The target is pyrophosphatase PpaX from Bacillota: MKIKGILFDLDGTLIDTSNLIVRSFQHTFAQHYGQPLTPPEIYAFFGKPLKDAMEYYGPDKVEALITTYREFNLAHHDQLTTGFAGIAEAIHKLYNAGLLMAIVTSKTKATAIRGLRLFDMAKYFSVVIGHEECRRHKPDPEPVQLALAHIKQAPAECLMVGDSPFDLASARAAGVKTAAVRWTRLDWQDLLAEKPDYVLNTMEDLLDICGINNE

The starting design is a 68-residue minibinder: SKREFLERRLEALENAENHYENQLDDYIAELKAGADDPELIKAIIEMVKKEIKEIKETIEKIKKELAS

Structure prediction before any mutation:
């Protein structure tokens, strides 16, 4: 079956927001508790809703913690967000080869577009499905189904690329093939447990998978 | 309270230590099984070892603070 559409998660897949997230948590808990969390304490919550970490560490201040986090995160977004090597070039090649591409993210649409613009990638994506467009969220198939509807492609002709078990589970539930990125910050065994159809060592591996690097 | 916050941190760090120890075992097994890029896996192993050390040091600091 030929792949005609590709769905991407954003954070941890196309752009590296790990330092932004770590610094936002450190700022937040330093402000409210006088001590920043260490990176391992923060990594335990990567890929999970922001509220989960706030409820775990500060259940009596959840809304205040979220507010402080979001203010810092927004104010420092551009300075603390970095790219992954070779990503923008690979996306450009996929676009020129005629692949229809979409973003499926837990971020708001506006914040996701901001991140894409930072690395000059927004123009390659037909649609961005943000958090606010879904009633149900990953691992539920709804976000993937919305993206498929917008790009007008059958699930069997699409591939979901992500760095979390939630990305893979959401896509599988929608009948979409899955690719796990090896550069994930999450536990690799958790991704393997979702039985991805492909593993990407680099984003350029998609060129072969989609039949673009022909003989 | 500050004490409750430190107790939650300690719990999270002890879970993280176990997680990274298991991850370390998995990477060592990958290297022994013939990794495609053994120098990459070796670098990851050293990074995980460093993270485990830092976790253990932080756990000891928190335990001392809770005991005082």
């Amino acid at each position: 079956m030929k792949i005609k559409g590709i769905l991407f998660d954003l954070d941890g897949t196309l752009i590296d927001t790990s330092n932004l997230i770590v610094r936002s948590f450190q700022h937040t808990f330093a402000q409210h508790y006088g001590q920043p969390l260490t990176p391992p304490e923060i990594y335990a919550f990567f890929g999970k809703p922001l509220k989960d970490a706030m409820e775990y560490y500060g259940p009596d201040k959840v809304e205040a913690l979220i507010t402080t986090y979001r203010e810092f995160n927004l104010a420092h977004h551009d300075q603390l967000t970095t790219g992954f090597a070779g990503i923008a070039e690979a996306i450009h090649k996929l676009y020129n080869a005629g692949l229809l591409m979409a973003i499926v993210t837990s971020k708001t649409k506006a914040t996701a577009i901001r991140g894409l613009r930072l690395f000059d990638m927004a123009k390659y994506f037909s649609v961005v499905i943000g958090h606010e467009e879904c009633r149900r969220h990953k691992p539920d198939p709804e976000p993937v189904q919305l993206a498929l509807a917008h790009i007008k492609q059958a699930p069997a002709e699409c591939l979901m690329v992500g760095d979390s078990p939630f990305d893979l589970a959401s896509a599988r539930a929608a009948g979409v093939k899955t690719a796990a990125v090896r550069w994930t910050r999450l536990d690799w065994q958790d991704l393997l447990a979702e039985k991805p159809d492909y593993v990407l060592n680099t984003m350029e591996d998609l060129l072969d998978i989609c039949g673009i690097n022909n003989e | 309270s500050k004490r409750e916050f430190l107790e939650r941190r300690l719990e999270a760090l002890e879970n993280a230590e176990n997680h990274y120890e298991n991850q370390l075992d998995d990477y060592i097994a990958e290297l022994k099984a013939g990794a495609d890029d053994p120098e990459l896996i070796k670098a990851i192993i050293e990074m995980v070892k460093k993270e485990i050390k830092e976790i253990k040091e932080t756990i000891e600091k928190i335990k001392k603070e809770l005991a005082s």

The site includes a hydrophobic target patch (F29, Y33, L37, Y56 and Y57), the neighboring P40 and E41, and a region around D187 and Q189. The first of the binder's two helices makes most of the starting contacts. All structures here are computed, so every effect on binding is a prediction, not a measurement. Each variant is compared with the template, the best design so far.

## Variant 1

Problem: What do K2L and R9N do to the starting design?

Solution: The calculation strongly disfavors them, and finds no reliable pose. Binder K2 only grazes the target, whereas R9 hydrogen-bonds to target Q35, packs against L37 and Y57, and forms a salt bridge with E41. Short, neutral asparagine probably cannot do the same.

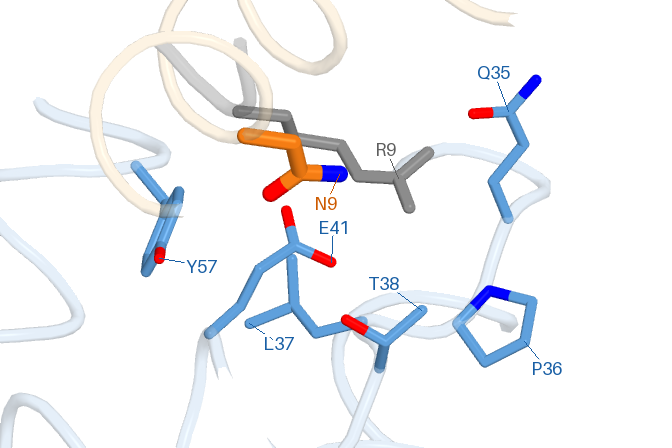
R9N is overlaid on the earlier pose, with the old side chain gray, the new one orange, and target residues including Q35 and E41 blue. In every panel, a dashed line is a polar contact in that particular model; the text follows the consensus of the predictions, so the two can differ.

## Variant 2

Problem: How does F5Q with R9Y fare?

Solution: This variant is expected to be a much weaker binder and cannot be placed confidently. Binder F5 nestles against target F29, Y33, L37 and Y57. Polar glutamine likely suits that patch poorly, while tyrosine lacks arginine's charge.

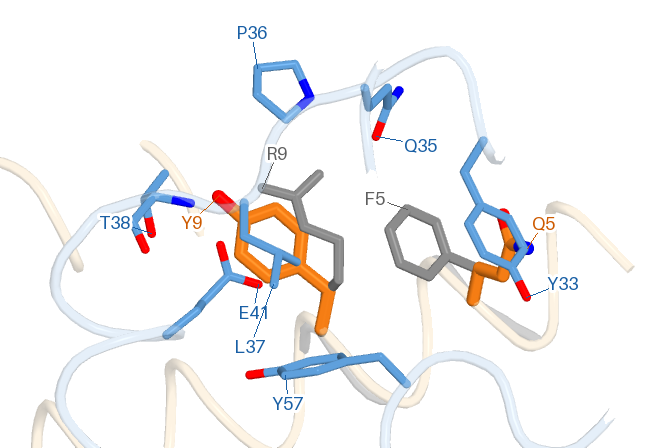
F5Q and R9Y are overlaid on the earlier pose near target Y33, E41 and Y57.

## Variant 3

Problem: What follows from H19K and E51D, one on each helix?

Solution: The pair is favored by the calculation and becomes the template. Binder K19 trades histidine's hydrogen bond to target D187 for a salt bridge with D190, plausibly suiting this acidic region. Binder D51 reaches target P40, where glutamate has no steady contact. Binder L40 also meets target R182, and binder E54 and T58 meet target T38. Neither mutation can be credited alone.

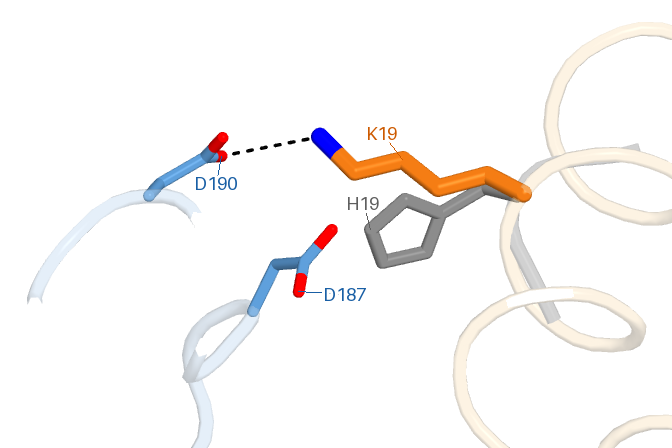
H19K appears with target D187 and D190.

## Variant 4

Problem: What happens with S1W and D51I?

Solution: Predicted binding is about the same, so the template stays. At the binder's tip, W1 rests on target Y33, while I51 keeps target P40 and adds Y43. Binder R8 loses a hydrogen bond to the target's Y56 backbone, perhaps offsetting the extra packing.

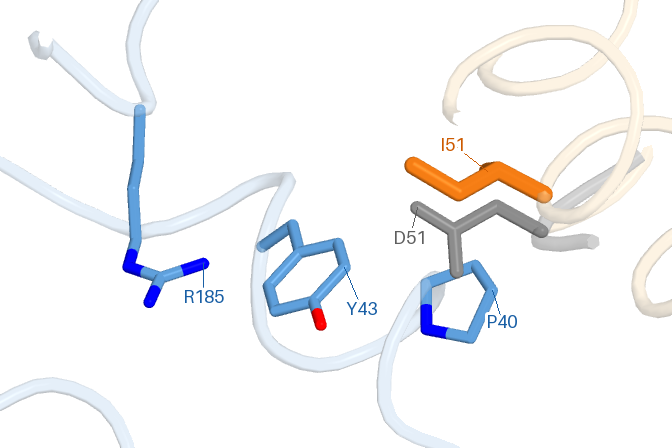
D51I appears with target P40, Y43 and R185.

## Variant 5

Problem: How do A12L and D26F, both on the first helix, compare?

Solution: The variant is expected to be a stronger binder, and both mutations carry forward. Binder A12 touches target Y56 and Y57; leucine instead spans E41, A44, F45 and Y56. Binder F26 keeps target Q189 and adds L192. Burying more nonpolar surface may explain the gain. Meanwhile, binder Y27 gains a hydrogen bond to the target's W188 backbone, and binder E11 loses one to target Y56.

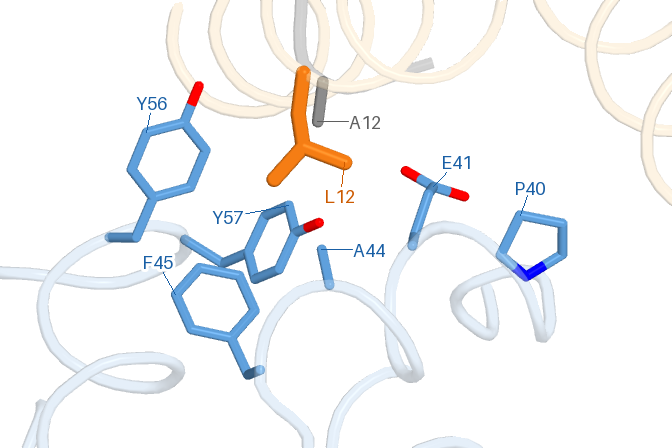
A12L is shown among target E41, A44, F45 and Y56.

## Variant 6

Problem: What is the effect of E30D and D51S?

Solution: The calculation disfavors them. Both shorter side chains lose steady contact: position 30 gives up a salt bridge with target R182, and position 51 gives up one with R185 and its packing against P40. Binder K19 also leaves target D187, and binder F26 leaves target L192. Since isoleucine is tolerated at 51, lost charge there is unlikely to be the whole explanation.

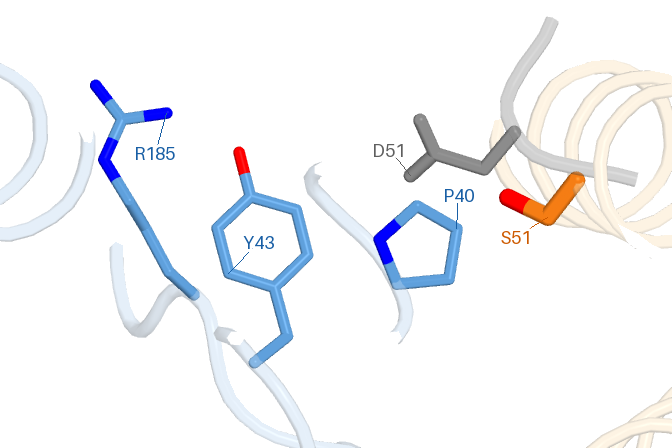
D51S is shown beside target P40, Y43 and R185.

## Variant 7

Problem: How does Y27D with E54I fare?

Solution: It is favored by the calculation and becomes the template. Binder D27 exchanges tyrosine's contacts with target W188 for a salt bridge with R182. On the second helix, I54 keeps target T38 and adds P40, whose nonpolar ring plausibly suits isoleucine. Binder L40 also gains target W183.

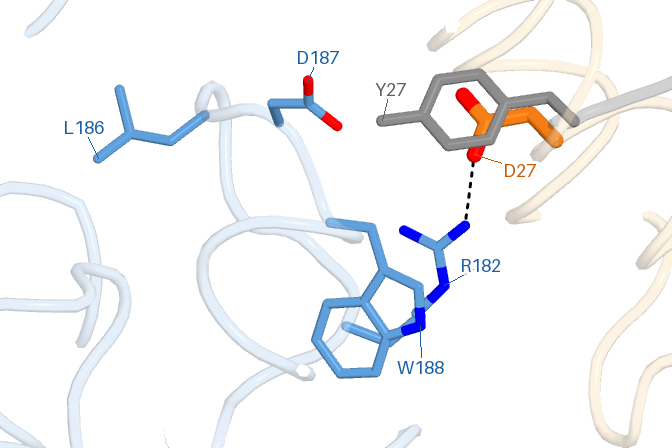
Y27D appears with target R182 and W188.

## Variant 8

Problem: What do I54M and T58L do on the second helix?

Solution: A much weaker binder is expected. Binder M54 shifts from target T38 to P39 while keeping P40, and binder L58 still touches target T38. Binder L12 and L40 lose target E41 and W183, respectively. The new shapes may disturb the helices' seating.

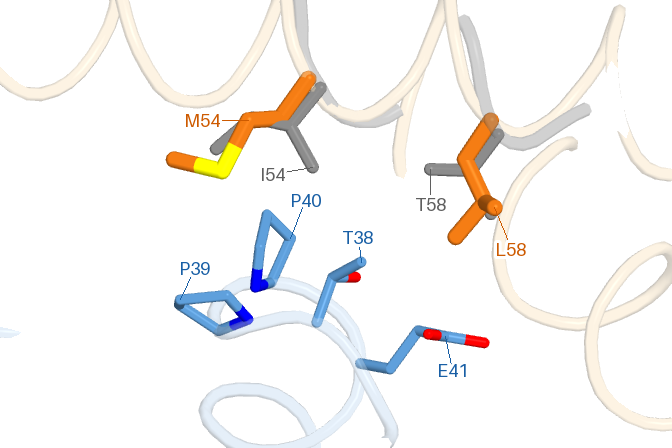
I54M and T58L are shown with target T38, P39 and P40.

## Variant 9

Problem: What follows from the adjacent mutations L12K and L13F?

Solution: They are disfavored by the calculation. Binder K12 keeps target F45 and Y56 but loses E41 and A44, although binder F13 adds target T38 to its E41 contact. A charged side chain may be a poor match for the largely nonpolar surroundings of position 12.

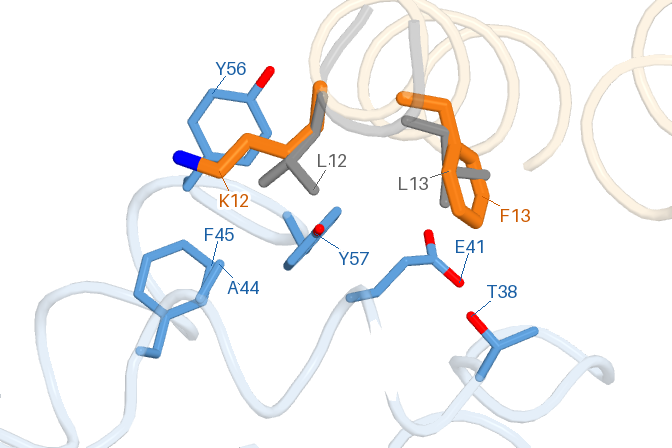
L12K and L13F appear with target T38, E41, F45 and Y56.

## Variant 10

Problem: How does L13H with I54W compare?

Solution: This variant is expected to be a far weaker binder. Binder H13 gains a hydrogen bond to target T38, but binder W54 swaps target P40 for P39. Methionine at 54 also contacts P39 in a disfavored variant, suggesting that a compact side chain fits better.

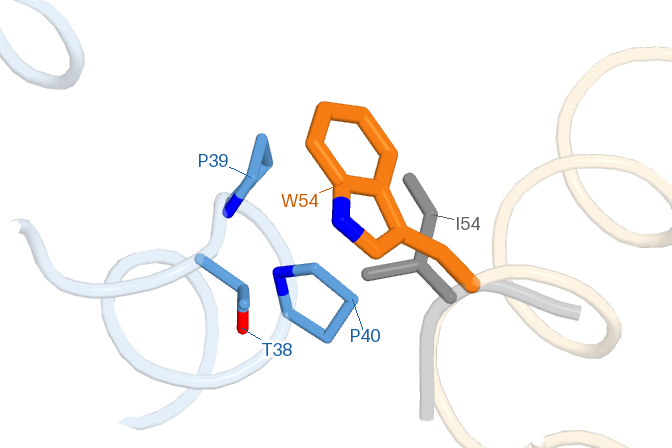
I54W is shown against target T38, P39 and P40.

## Variant 11

Problem: What happens with F5D and L13Y?

Solution: The calculation strongly disfavors the pair and yields no dependable pose. Aspartate would put a charge where binder F5 meets the target's hydrophobic patch, a likely penalty. Replacing binder L13, beside target E41, with bulkier tyrosine may contribute.

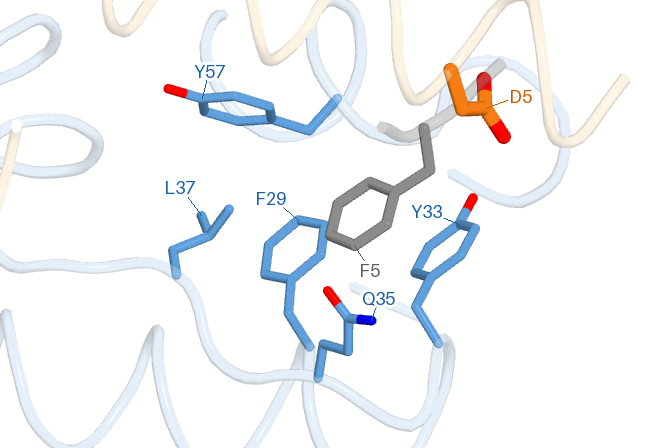
F5D is overlaid on the earlier pose among target F29, Y33, L37 and Y57.

## Variant 12

Problem: What do S1K and D37N, both outside the helices, do?

Solution: Expected binding is essentially unchanged, and the template stands. Binder S1 only brushes target Y33 and D60, and lysine finds no lasting partner. Binder N37 touches target N201 more lightly than aspartate does. Both positions appear peripheral.

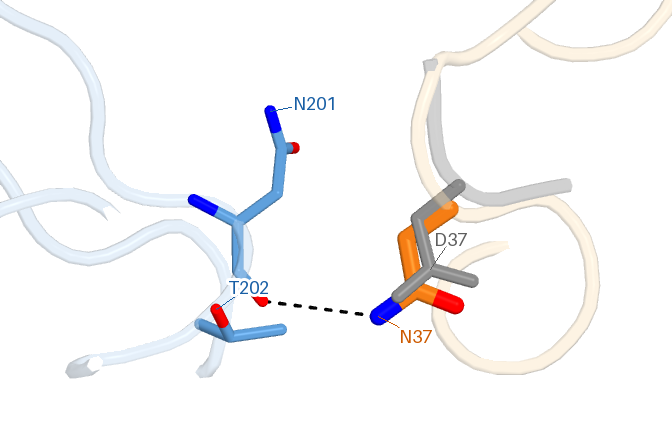
D37N appears beside target N201 and T202.

## Variant 13

Problem: How does R9F with Q23K fare?

Solution: It is expected to be a much weaker binder. Binder F9 lies against target Q35, L37 and E41 but cannot supply arginine's hydrogen bond or salt bridge. Binder F5 and R8 also lose contacts with target Y57 and Y56, respectively. A new hydrogen bond from binder K23 to the target's L186 backbone apparently cannot compensate.

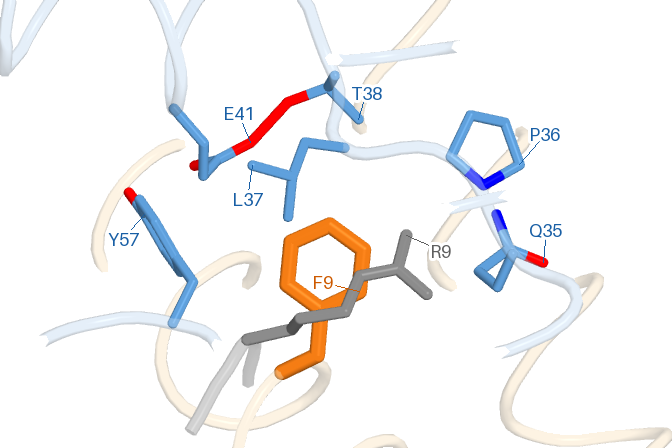
R9F is shown with target Q35, L37 and E41.

## Variant 14

Problem: What results from R9Y with I41W?

Solution: The variant is heavily disfavored by the calculation, and its placement is uncertain. Tyrosine again removes the charge that pairs with target E41, a likely cause. Binder I41 rests against target R182, and tryptophan's separate effect there is unknown.

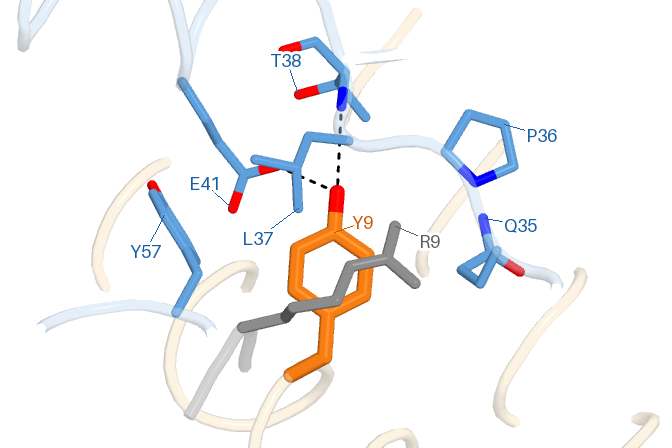
R9Y appears with target Q35, E41 and Y57.

## Variant 15

Problem: What is the effect of S1L and R9L?

Solution: A far weaker binder is expected, with no trustworthy pose. Other changes at position 1 are tolerated, so suspicion falls on R9L, which offers no polar group to target Q35 or E41.

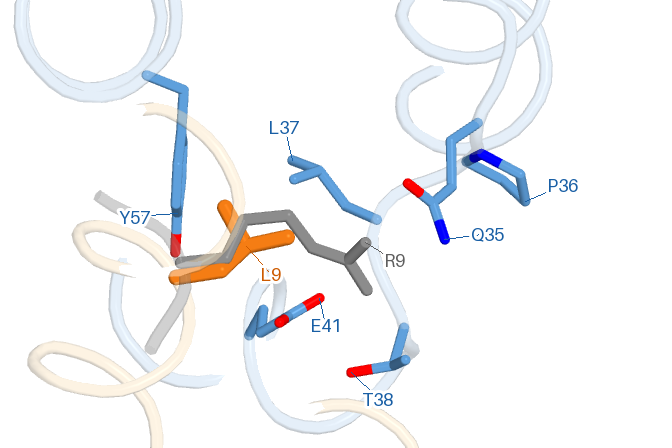
R9L is shown near target Q35, L37 and E41.

## Variant 16

Problem: How does D27Y with I41L compare?

Solution: The calculation has no clear preference, so the template stays. Binder Y27 regains target W188 in place of the R182 salt bridge, and binder L41 only skims target R182. Binder F26 and L40 lose target W188 and W183, respectively. The tie hints that E54I matters more than Y27D in variant 7, though I41L clouds the comparison.

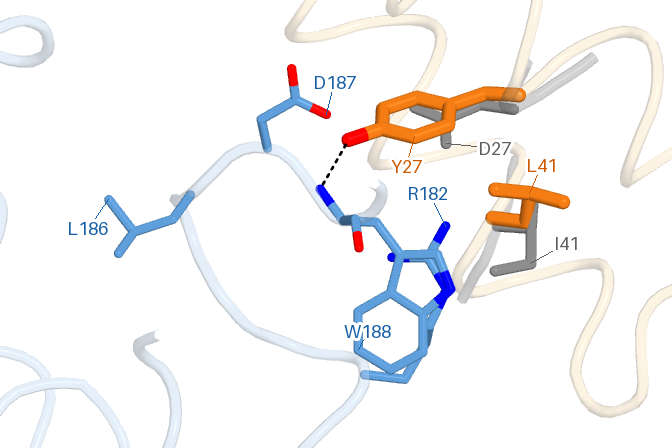
D27Y and I41L appear with target R182 and W188.

## Variant 17

Problem: What follows from F5R and R9Q?

Solution: The calculation strongly disfavors them. Binder R5 makes none of phenylalanine's steady contacts, and binder Q9 keeps only a hydrogen bond to target E41. Binder E65 also loses its hydrogen bond to target Q35. Lost packing and lost charge pairing probably both matter.

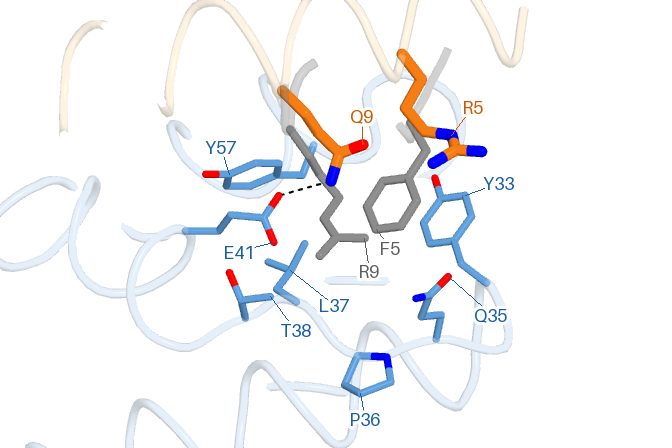
F5R and R9Q are shown with target Y33, Q35, E41 and Y57.

## The final design

The best design is variant 7, carrying A12L, H19K, D26F, Y27D, E51D and E54I. It is expected to be a much stronger binder than the start, and its interface is modeled with confidence.

Its sequence is: SKREFLERRLELLENAENKYENQLDFDIAELKAGADDPELIKAIIEMVKKDIKIIKETIEKIKKELAS

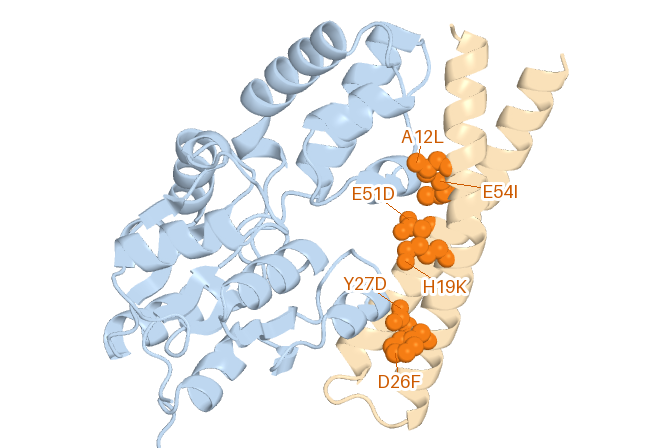
The final complex shows the target in pale blue and the binder in pale orange, with side chains that differ from the start as orange spheres.

## What this target wants

The predictions favor keeping binder F5 in the target's hydrophobic patch and binder R9 against target Q35 and E41, with binder R8 alongside at target Y56. They also favor leucine at 12 against target A44 and F45, phenylalanine at 26 against target L192, and compact isoleucine at 54 over target T38 and P40.

The favored designs match charges too, with binder K19 facing target D187 and D190, and binder E30 facing target R182. Position 27 appears to accept aspartate or tyrosine, and position 51 aspartate or isoleucine.

The predictions argue against replacing R9, putting polar or charged residues at 5, lysine at 12, rings at 13, or methionine or tryptophan at 54, and shortening 30 and 51 together. Because the mutations come in pairs, each single-position preference remains an inference.